The target was pseudouridine synthase from Pasteurellaceae.

Target sequence: MKKYLITITSLLLPSTMGFAATADIAPEPPMMVLTTIDFSGEVPKSLNSTTYSISNKKIQLCWEVINVPFTAQNKTTEIFNSPAKSTMRGGQGDNVVSTKDGKMHTITSQMKSVNNEFIRRCWKFDNTDPIGDYTLDLQINDTIFPTQKFKIVK

Starting binder sequence: MKEFEDQNLKEDIVYLMFAIKINAGLMKPQKNVKNTPEYKEAMAELKKKSEAELRAEFRELAKEYIKQQLEQ

The predicted pose of the binder on its target:
Amino acid sequence: MKKYLITITSLLLPSTMGFAATADIAPEPPMMVLTTIDFSGEVPKSLNSTTYSISNKKIQLCWEVINVPFTAQNKTTEIFNSPAKSTMRGGQGDNVVSTKDGKMHTITSQMKSVNNEFIRRCWKFDNTDPIGDYTLDLQINDTIFPTQKFKIVK
Amino acid sequence: MKEFEDQNLKEDIVYLMFAIKINAGLMKPQKNVKNTPEYKEAMAELKKKSEAELRAEFRELAKEYIKQQLEQ
């Protein structure tokens, strides 16, 4: 039987020593999750899956990040590679550049973080999007994440 | 296309708390979350906290939320 002893008090109280607060707690690295999320409830549920069924009208494909060096506005670059010719439209104010064959789409955005600590962005796909294997490359400011893979299915 | 909305920090904290529980199977997804006793109780506790305490709490919850998903 595993017991998790989370001593929240000890983590929150060491701030009494300035050197100890900054020196003893190294910043964690930037982290990214790509997953489908079910938005049928008011609080969304992560499905822990990168397989997107376009028949499911309640999901979106979302990336979520923490521990990025955020600023008031964050330059965000998303590069999608599709398995066949497709169109992608960004949100208001985004810049979208697509290759001639329609298989690579670069979306540049300015995004705010939540509390300077978290960004989530979600995309909907539908029956106009090709079935198959996709990749996503994400950069936020100077932080570049490893390539992510997802699949669109019926 | 939906983008992430700016939210009140207290509401963002409660949404993360609930998201963590929902992902763990300890709470069912539901509509009208703001009308539940659990939401109202959590908000009442957060109203007692300073901005610094709220920011620290959000930071820890965001880490727990992401790590939970990476460990699934």

All structures and outcomes described here were predicted by a model, and none was measured in an experiment.

## Mutant 1: P29W and Q72L

Our model estimated that P29W with Q72L greatly diminished binding. In the starting design, the binder's loop residue P29 lay against target K45, while its terminal Q72 touched target N48 and hydrogen-bonded to it through the backbone. The mutant could not be placed reliably on the target. Exchanging a rigid proline for a bulky tryptophan may have disturbed the loop, but the effects of the two swaps could not be separated. The starting design remained the running best.

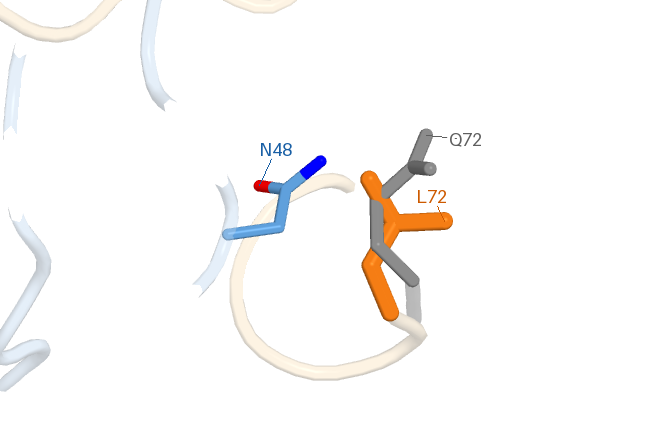
Q72L beside target N48, with the old side chain in gray, the new one in orange and the target in blue. In every panel, a dashed line is a polar contact in that particular model; the text goes by what most predictions agree on, which may be fewer bonds.

## Mutant 2: K2Q and N23K

Carrying K2Q and N23K, the binder was predicted to bind far worse than the running best. Binder K2 had no lasting contact with the target, whereas N23, in helix 1, hydrogen-bonded to the backbone of target S46. No dependable complex emerged after the swaps. A long, charged lysine may be a poor substitute for a short amide at that backbone site, although K2Q could also have contributed. Neither swap was kept.

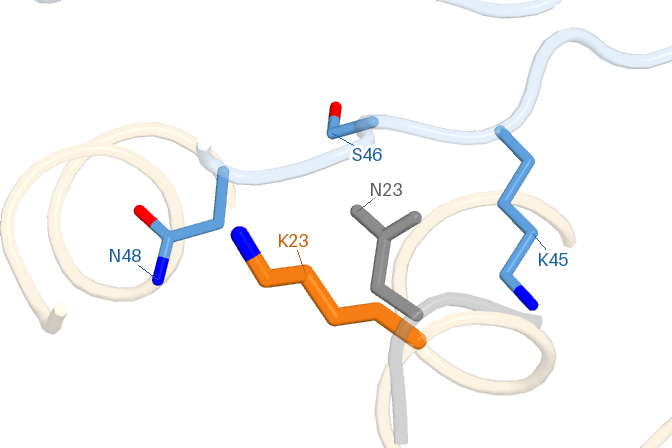
N23K laid onto the earlier design's pose, near target K45, S46 and N48.

## Mutant 3: Y65F

The modelled interaction of the Y65F variant lost much of its strength against the running best. Binder Y65, in helix 3, had rested against target E64 and F118 and formed hydrogen bonds with target S46, E64 and R120. Phenylalanine keeps the ring and lacks only the hydroxyl, yet the model no longer found a convincing binding mode. This suggested that the hydroxyl's polar contacts helped locate the helix, and tyrosine was retained.

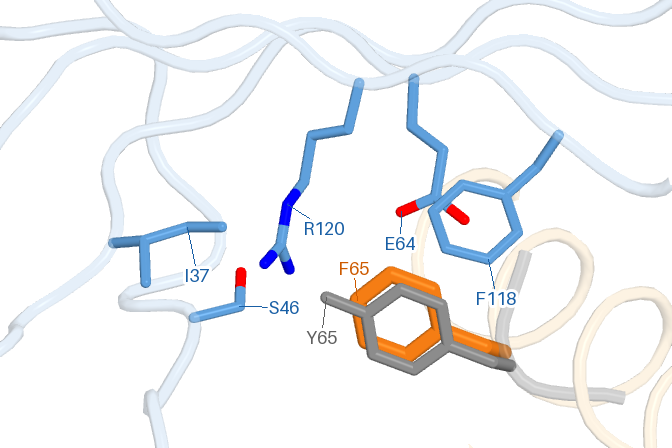
Y65F among target I37, S46, E64, F118 and R120.

## Mutant 4: E60K

The computed interface for E60K was likely about as good as that of the running best. Position 60, in binder helix 3, made no persistent target contact as either glutamate or lysine, which probably explains why reversing its charge was tolerated. The binder shifted on the target without benefit, and the swap was not carried forward.

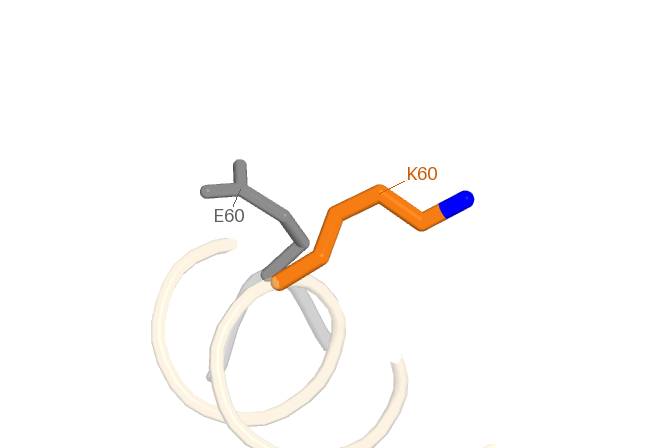
E60K, with no target residue near enough to be drawn.

## Mutant 5: R55Y and F58W

With R55Y and F58W, the predicted complex seemed far more loosely bound. In binder helix 3, R55 had touched and hydrogen-bonded to target N115, and F58 had nestled against target V114, N115, E117 and F118. The mutant's placement was too uncertain to reveal new contacts. Tryptophan may have been too large for the site that phenylalanine occupied, but the tyrosine could have shared the blame. Both swaps were discarded.

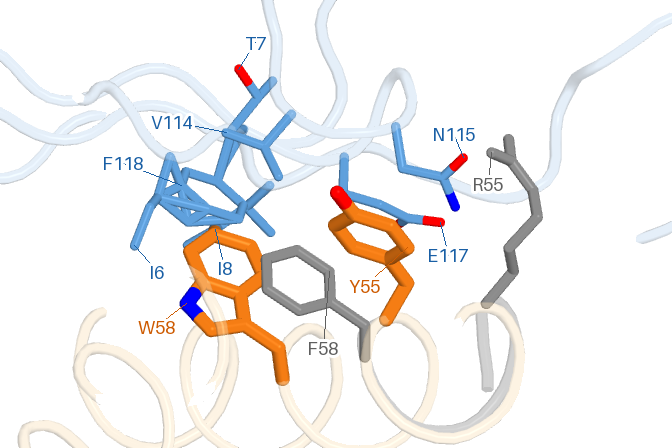
F58W and R55Y, with target residues including V114, N115, E117 and F118.

## Mutant 6: M1S and I66F

The model estimated that M1S with I66F sharply reduced binding. Binder M1 had no regular partner, but binder I66 sat against the target's strands at M31, V33, E64 and the target's own I66. The mutant had no well-defined bound position. One plausible reading was that an aromatic ring fitted between helix and strands less well than a compact, branched side chain, though M1S was not tested separately. The running best was unchanged.

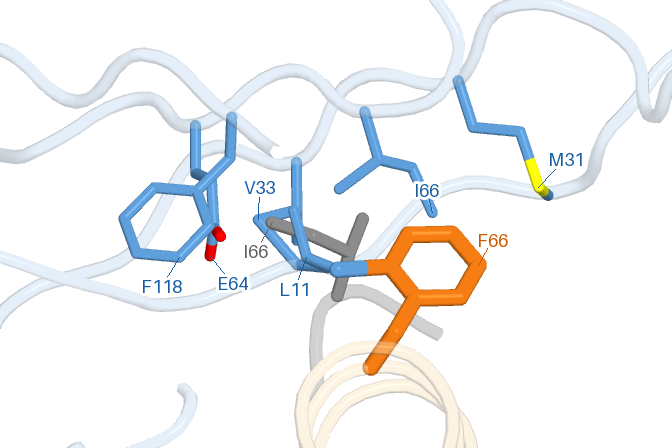
Binder I66F, with target residues including M31, V33, E64, I66 and F118.

## Mutant 7: V33D and I66N

Carrying V33D and I66N, the binder was expected to bind much worse than the running best. Its loop residue V33 had leaned on target E42 and V43, with a backbone hydrogen bond to E42, while its I66 covered a largely nonpolar patch. The model could not dock the mutant with confidence. Aspartate might have been repelled by target E42, and asparagine would offer little hydrophobic packing, so either swap could have caused the loss. Both were dropped.

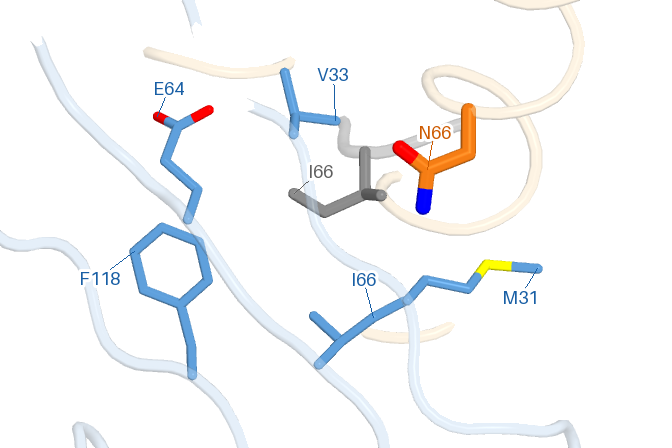
Binder I66N laid onto the earlier design's pose, facing target M31, V33, E64, I66 and F118.

## Mutant 8: R59N

The R59N variant's interaction was predicted to be far weaker than that of the running best. Binder R59, in helix 3, had lain against target E117, and with asparagine no trustworthy arrangement was found. The shorter, neutral side chain presumably lacked the reach and positive charge that suited arginine to this acidic neighbour. Arginine stayed.

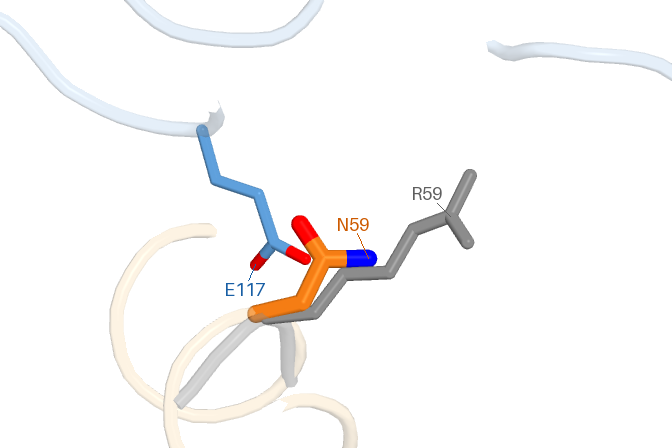
R59N laid onto the earlier design's pose, beside target E117.

## Mutant 9: F4I and V33P

The modelled interface for F4I with V33P was likely far worse than that of the running best. Binder F4 had contacted target V114, F118 and R120, and the backbone of binder V33 had bonded to target E42. The new contacts could not be established. Proline has no backbone NH to donate and restricts a loop's shape, while isoleucine lacks the broad face of phenylalanine, so both swaps were plausible causes. Neither was adopted.

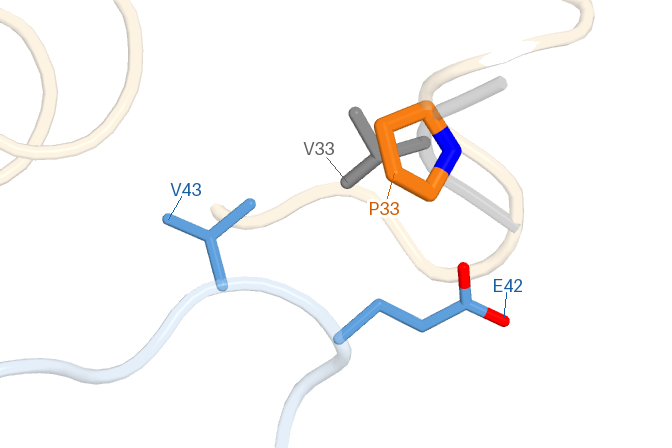
Binder V33P next to target E42 and V43.

## Mutant 10: E3K and K34Y

With E3K and K34Y, the computed complex seemed much more loosely bound. Both positions lay in binder loops, where E3 had no consistent target contact and K34 only grazed target E42. The mutant could not be positioned reliably, and the sparse original contacts did not explain so large a loss. The starting design remained the running best.

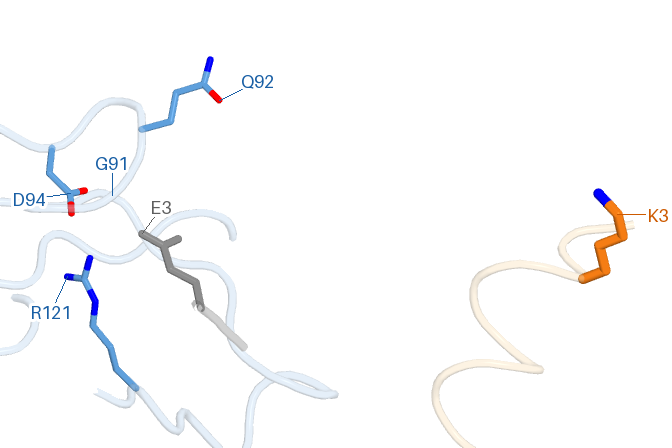
E3K laid onto the earlier design's pose, with target G91, Q92, D94 and R121.

## Mutant 11: D12N

Our model estimated that D12N boosted binding. Position 12, in binder helix 1, touched target V114 both before and after the swap. The binder shifted, however, and its R55 stopped packing against target N115. Asparagine is nearly the same size as aspartate but uncharged, so it may have been easier to bury beside a valine, on a target loop that also carries the acidic E117. The D12N mutant became the running best.

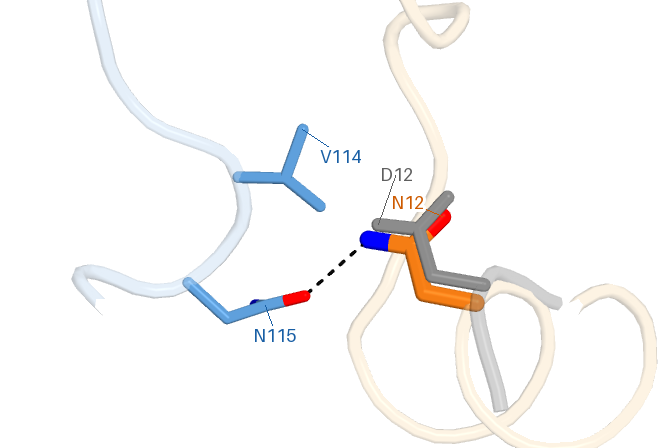
D12N beside target V114 and N115.

## Mutant 12: N23Y

Carrying N23Y, the binder was predicted to bind worse than the running best. Binder N23 had hydrogen-bonded to the backbone of target S46. Tyrosine instead lay against target S46 and N48 and bonded to N48, and elsewhere the backbone of binder N32 lost its hydrogen bond to target E42. The new contacts apparently did not repay those given up, which again suggested that a short amide suited this position. The swap was rejected.

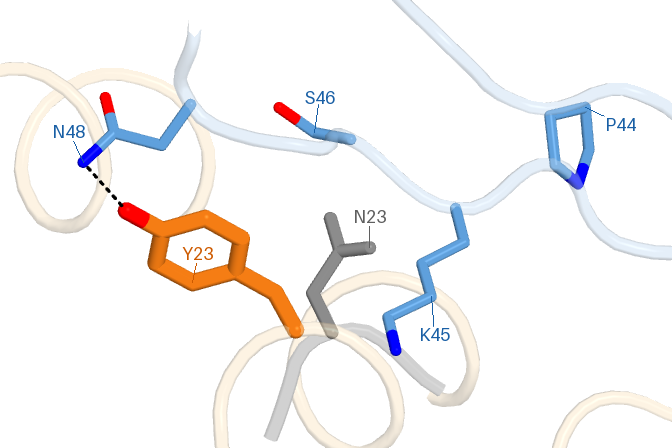
N23Y alongside target P44, K45, S46 and N48.

## Mutant 13: M1D and R59Y

The modelled interaction of the variant with M1D and R59Y lost a great deal of strength. Binder position 1 had no stable contact in either form. In the running best, R59 packed against target E117 and formed a salt bridge with it, whereas tyrosine met target I66 and N67 in a shifted complex. Binder K63 gained a salt bridge to target E28 but left target I66, and binder N12 came away from target V114. Together with R59N, this pointed to the pairing of arginine with E117 as important, although an effect of M1D was not excluded. Neither swap was kept.

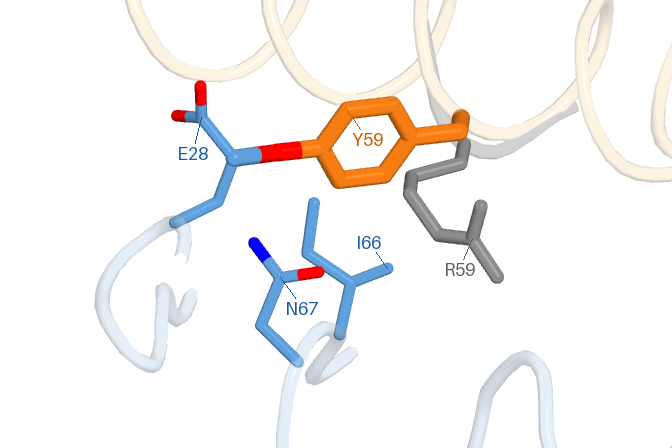
R59Y with the old binder laid onto the new pose, near target E28, I66 and N67.

## Mutant 14: I66A

The predicted interface for I66A was likely much poorer than that of the running best. Binder I66 had been seated on target V33, E64 and I66, and trimming it to a methyl group left the model without a clear binding mode. As a single swap, this showed that the side chain itself mattered, probably because it filled the space between helix 3 and the target's strands. Isoleucine was retained.

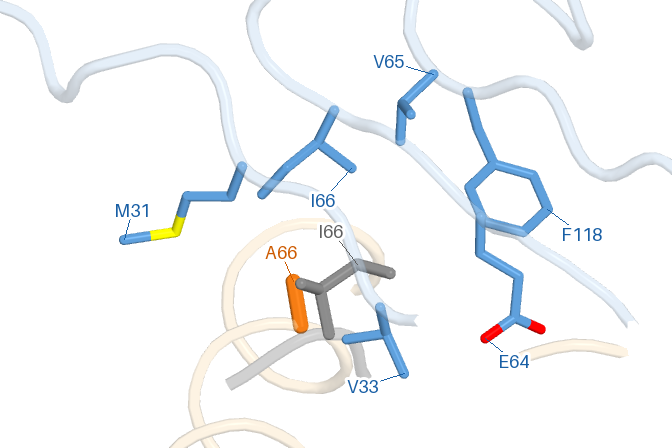
Binder I66A laid onto the earlier design's pose, opposite target M31, V33, E64, V65, I66 and F118.

## Mutant 15: F58L and R59Q

With F58L and R59Q, the modelled complex seemed far less tightly bound. Binder F58 had covered target V114, N115, E117 and F118, next to the salt bridge from R59 to target E117. The mutant's geometry was too uncertain to interpret. Leucine preserves hydrophobicity but not the ring, and glutamine preserves polarity but not the charge, so either substitute may have fallen short. The running best still carried D12N alone.

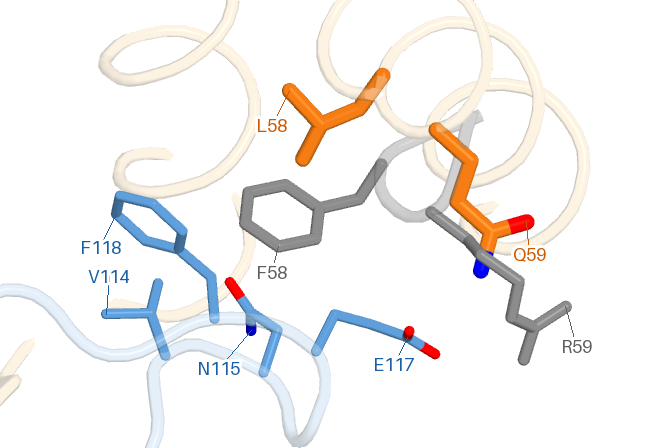
F58L and R59Q laid onto the earlier design's pose, with target V114, N115, E117 and F118.

## Mutant 16: E5S and K67I

The model estimated that E5S with K67I strengthened binding. Binder position 5, in a loop, held no steady contact before or after. In helix 3, K67 had formed a salt bridge with target E28 and rested on target M31, while isoleucine merely brushed M31. Elsewhere, binder Y15 left target E42 to lie against target P44 and hydrogen-bond to target R120, and binder N23 gained packing against target S46. The swapped residues' own contacts did not explain the improvement, which may have come from this rearrangement along helix 1. Both swaps entered the running best, though neither could be credited alone.

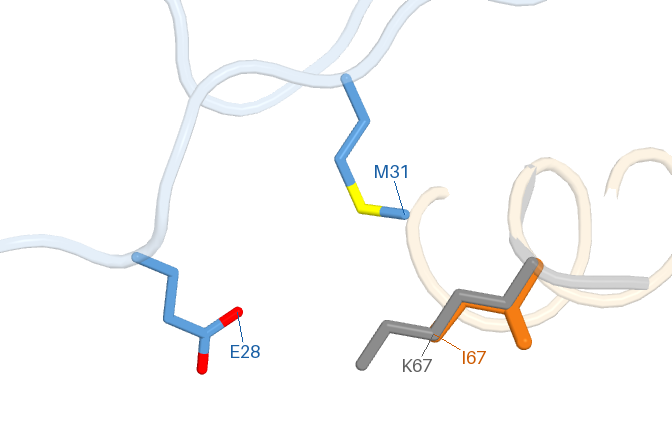
K67I near target E28 and M31.

## Mutant 17: F4L and I66F

Carrying F4L and I66F, the binder was expected to bind far worse than the running best. Binder F4 had touched target V114, but leucine found no lasting partner. Phenylalanine at binder position 66 kept target V33, E64 and I66, spread onto M31, M32 and V65, and lost F118. Binder Y15 returned from target P44 and R120 to E42, binder Y65 gained a hydrogen bond to target R120, and binder N12 lost target V114. As in mutant 6, the larger ring may have altered how the helix sat, but a second swap again clouded the cause. Both were discarded.

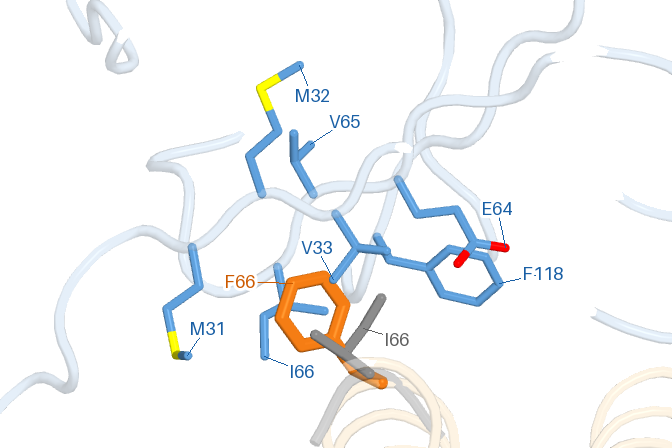
Binder I66F against target M31, M32, V33, E64, V65, I66 and F118.

## Mutant 18: M17Q and R55K

The predicted interaction of the variant with M17Q and R55K gained strength over the running best. Position 17, in binder helix 1, had no sustained target contact as either residue. Binder R55 had hydrogen-bonded to target N115, and lysine made no steady contact in its place. Meanwhile, binder M1 came to rest on target V43 and binder Y15 lost touch with it. These changes did not account for the gain, but they indicated that the bond from R55 was dispensable in this setting. Both swaps were carried forward.

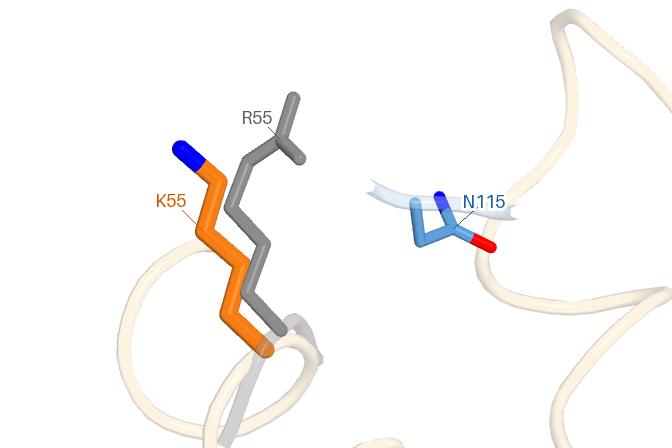
R55K near target N115.

## The overall best design

Mutant 18 was the best design overall. It combined E5S, D12N, M17Q, R55K and K67I, had a confidently modelled interface, and was predicted to bind far better than the starting design.

Final binder sequence: MKEFSDQNLKENIVYLQFAIKINAGLMKPQKNVKNTPEYKEAMAELKKKSEAELKAEFRELAKEYIIQQLEQ

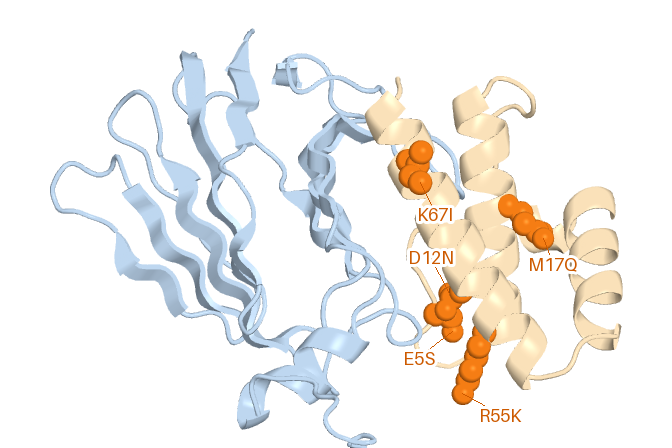
The whole final complex, with the target in pale blue, the binder in pale orange and the side chains that differ from the start as orange spheres.

## What the predictions favored

The predictions favored keeping the central contacts of binder helix 3. Single swaps supported arginine at 59 beside target E117, tyrosine at 65 with its hydroxyl near target E64, and a branched hydrophobic isoleucine at 66 against the target's strands. Phenylalanine at 58, against target V114, N115, E117 and F118, also appeared preferred, although it was changed only alongside other positions.

In binder helix 1, short neutral amides were favored at 12, beside target V114, and at 23, against the backbone of target S46. The binder loop from Q30 to V33 held target E42 through backbone hydrogen bonds, and every pair of swaps that altered binder P29, V33 or K34 fared much worse, as did both pairs that replaced binder F4.

The changes to avoid were those that removed the hydroxyl at 65 or the charge at 59, put a longer or bulkier residue at 23, or shrank 66. On the weaker evidence of paired swaps, polar or aromatic residues at 66 were also unfavorable. The predicted gains came from removing the negative charge at 12 and from paired swaps at the margins of the interface or away from it, with the central side chains left intact.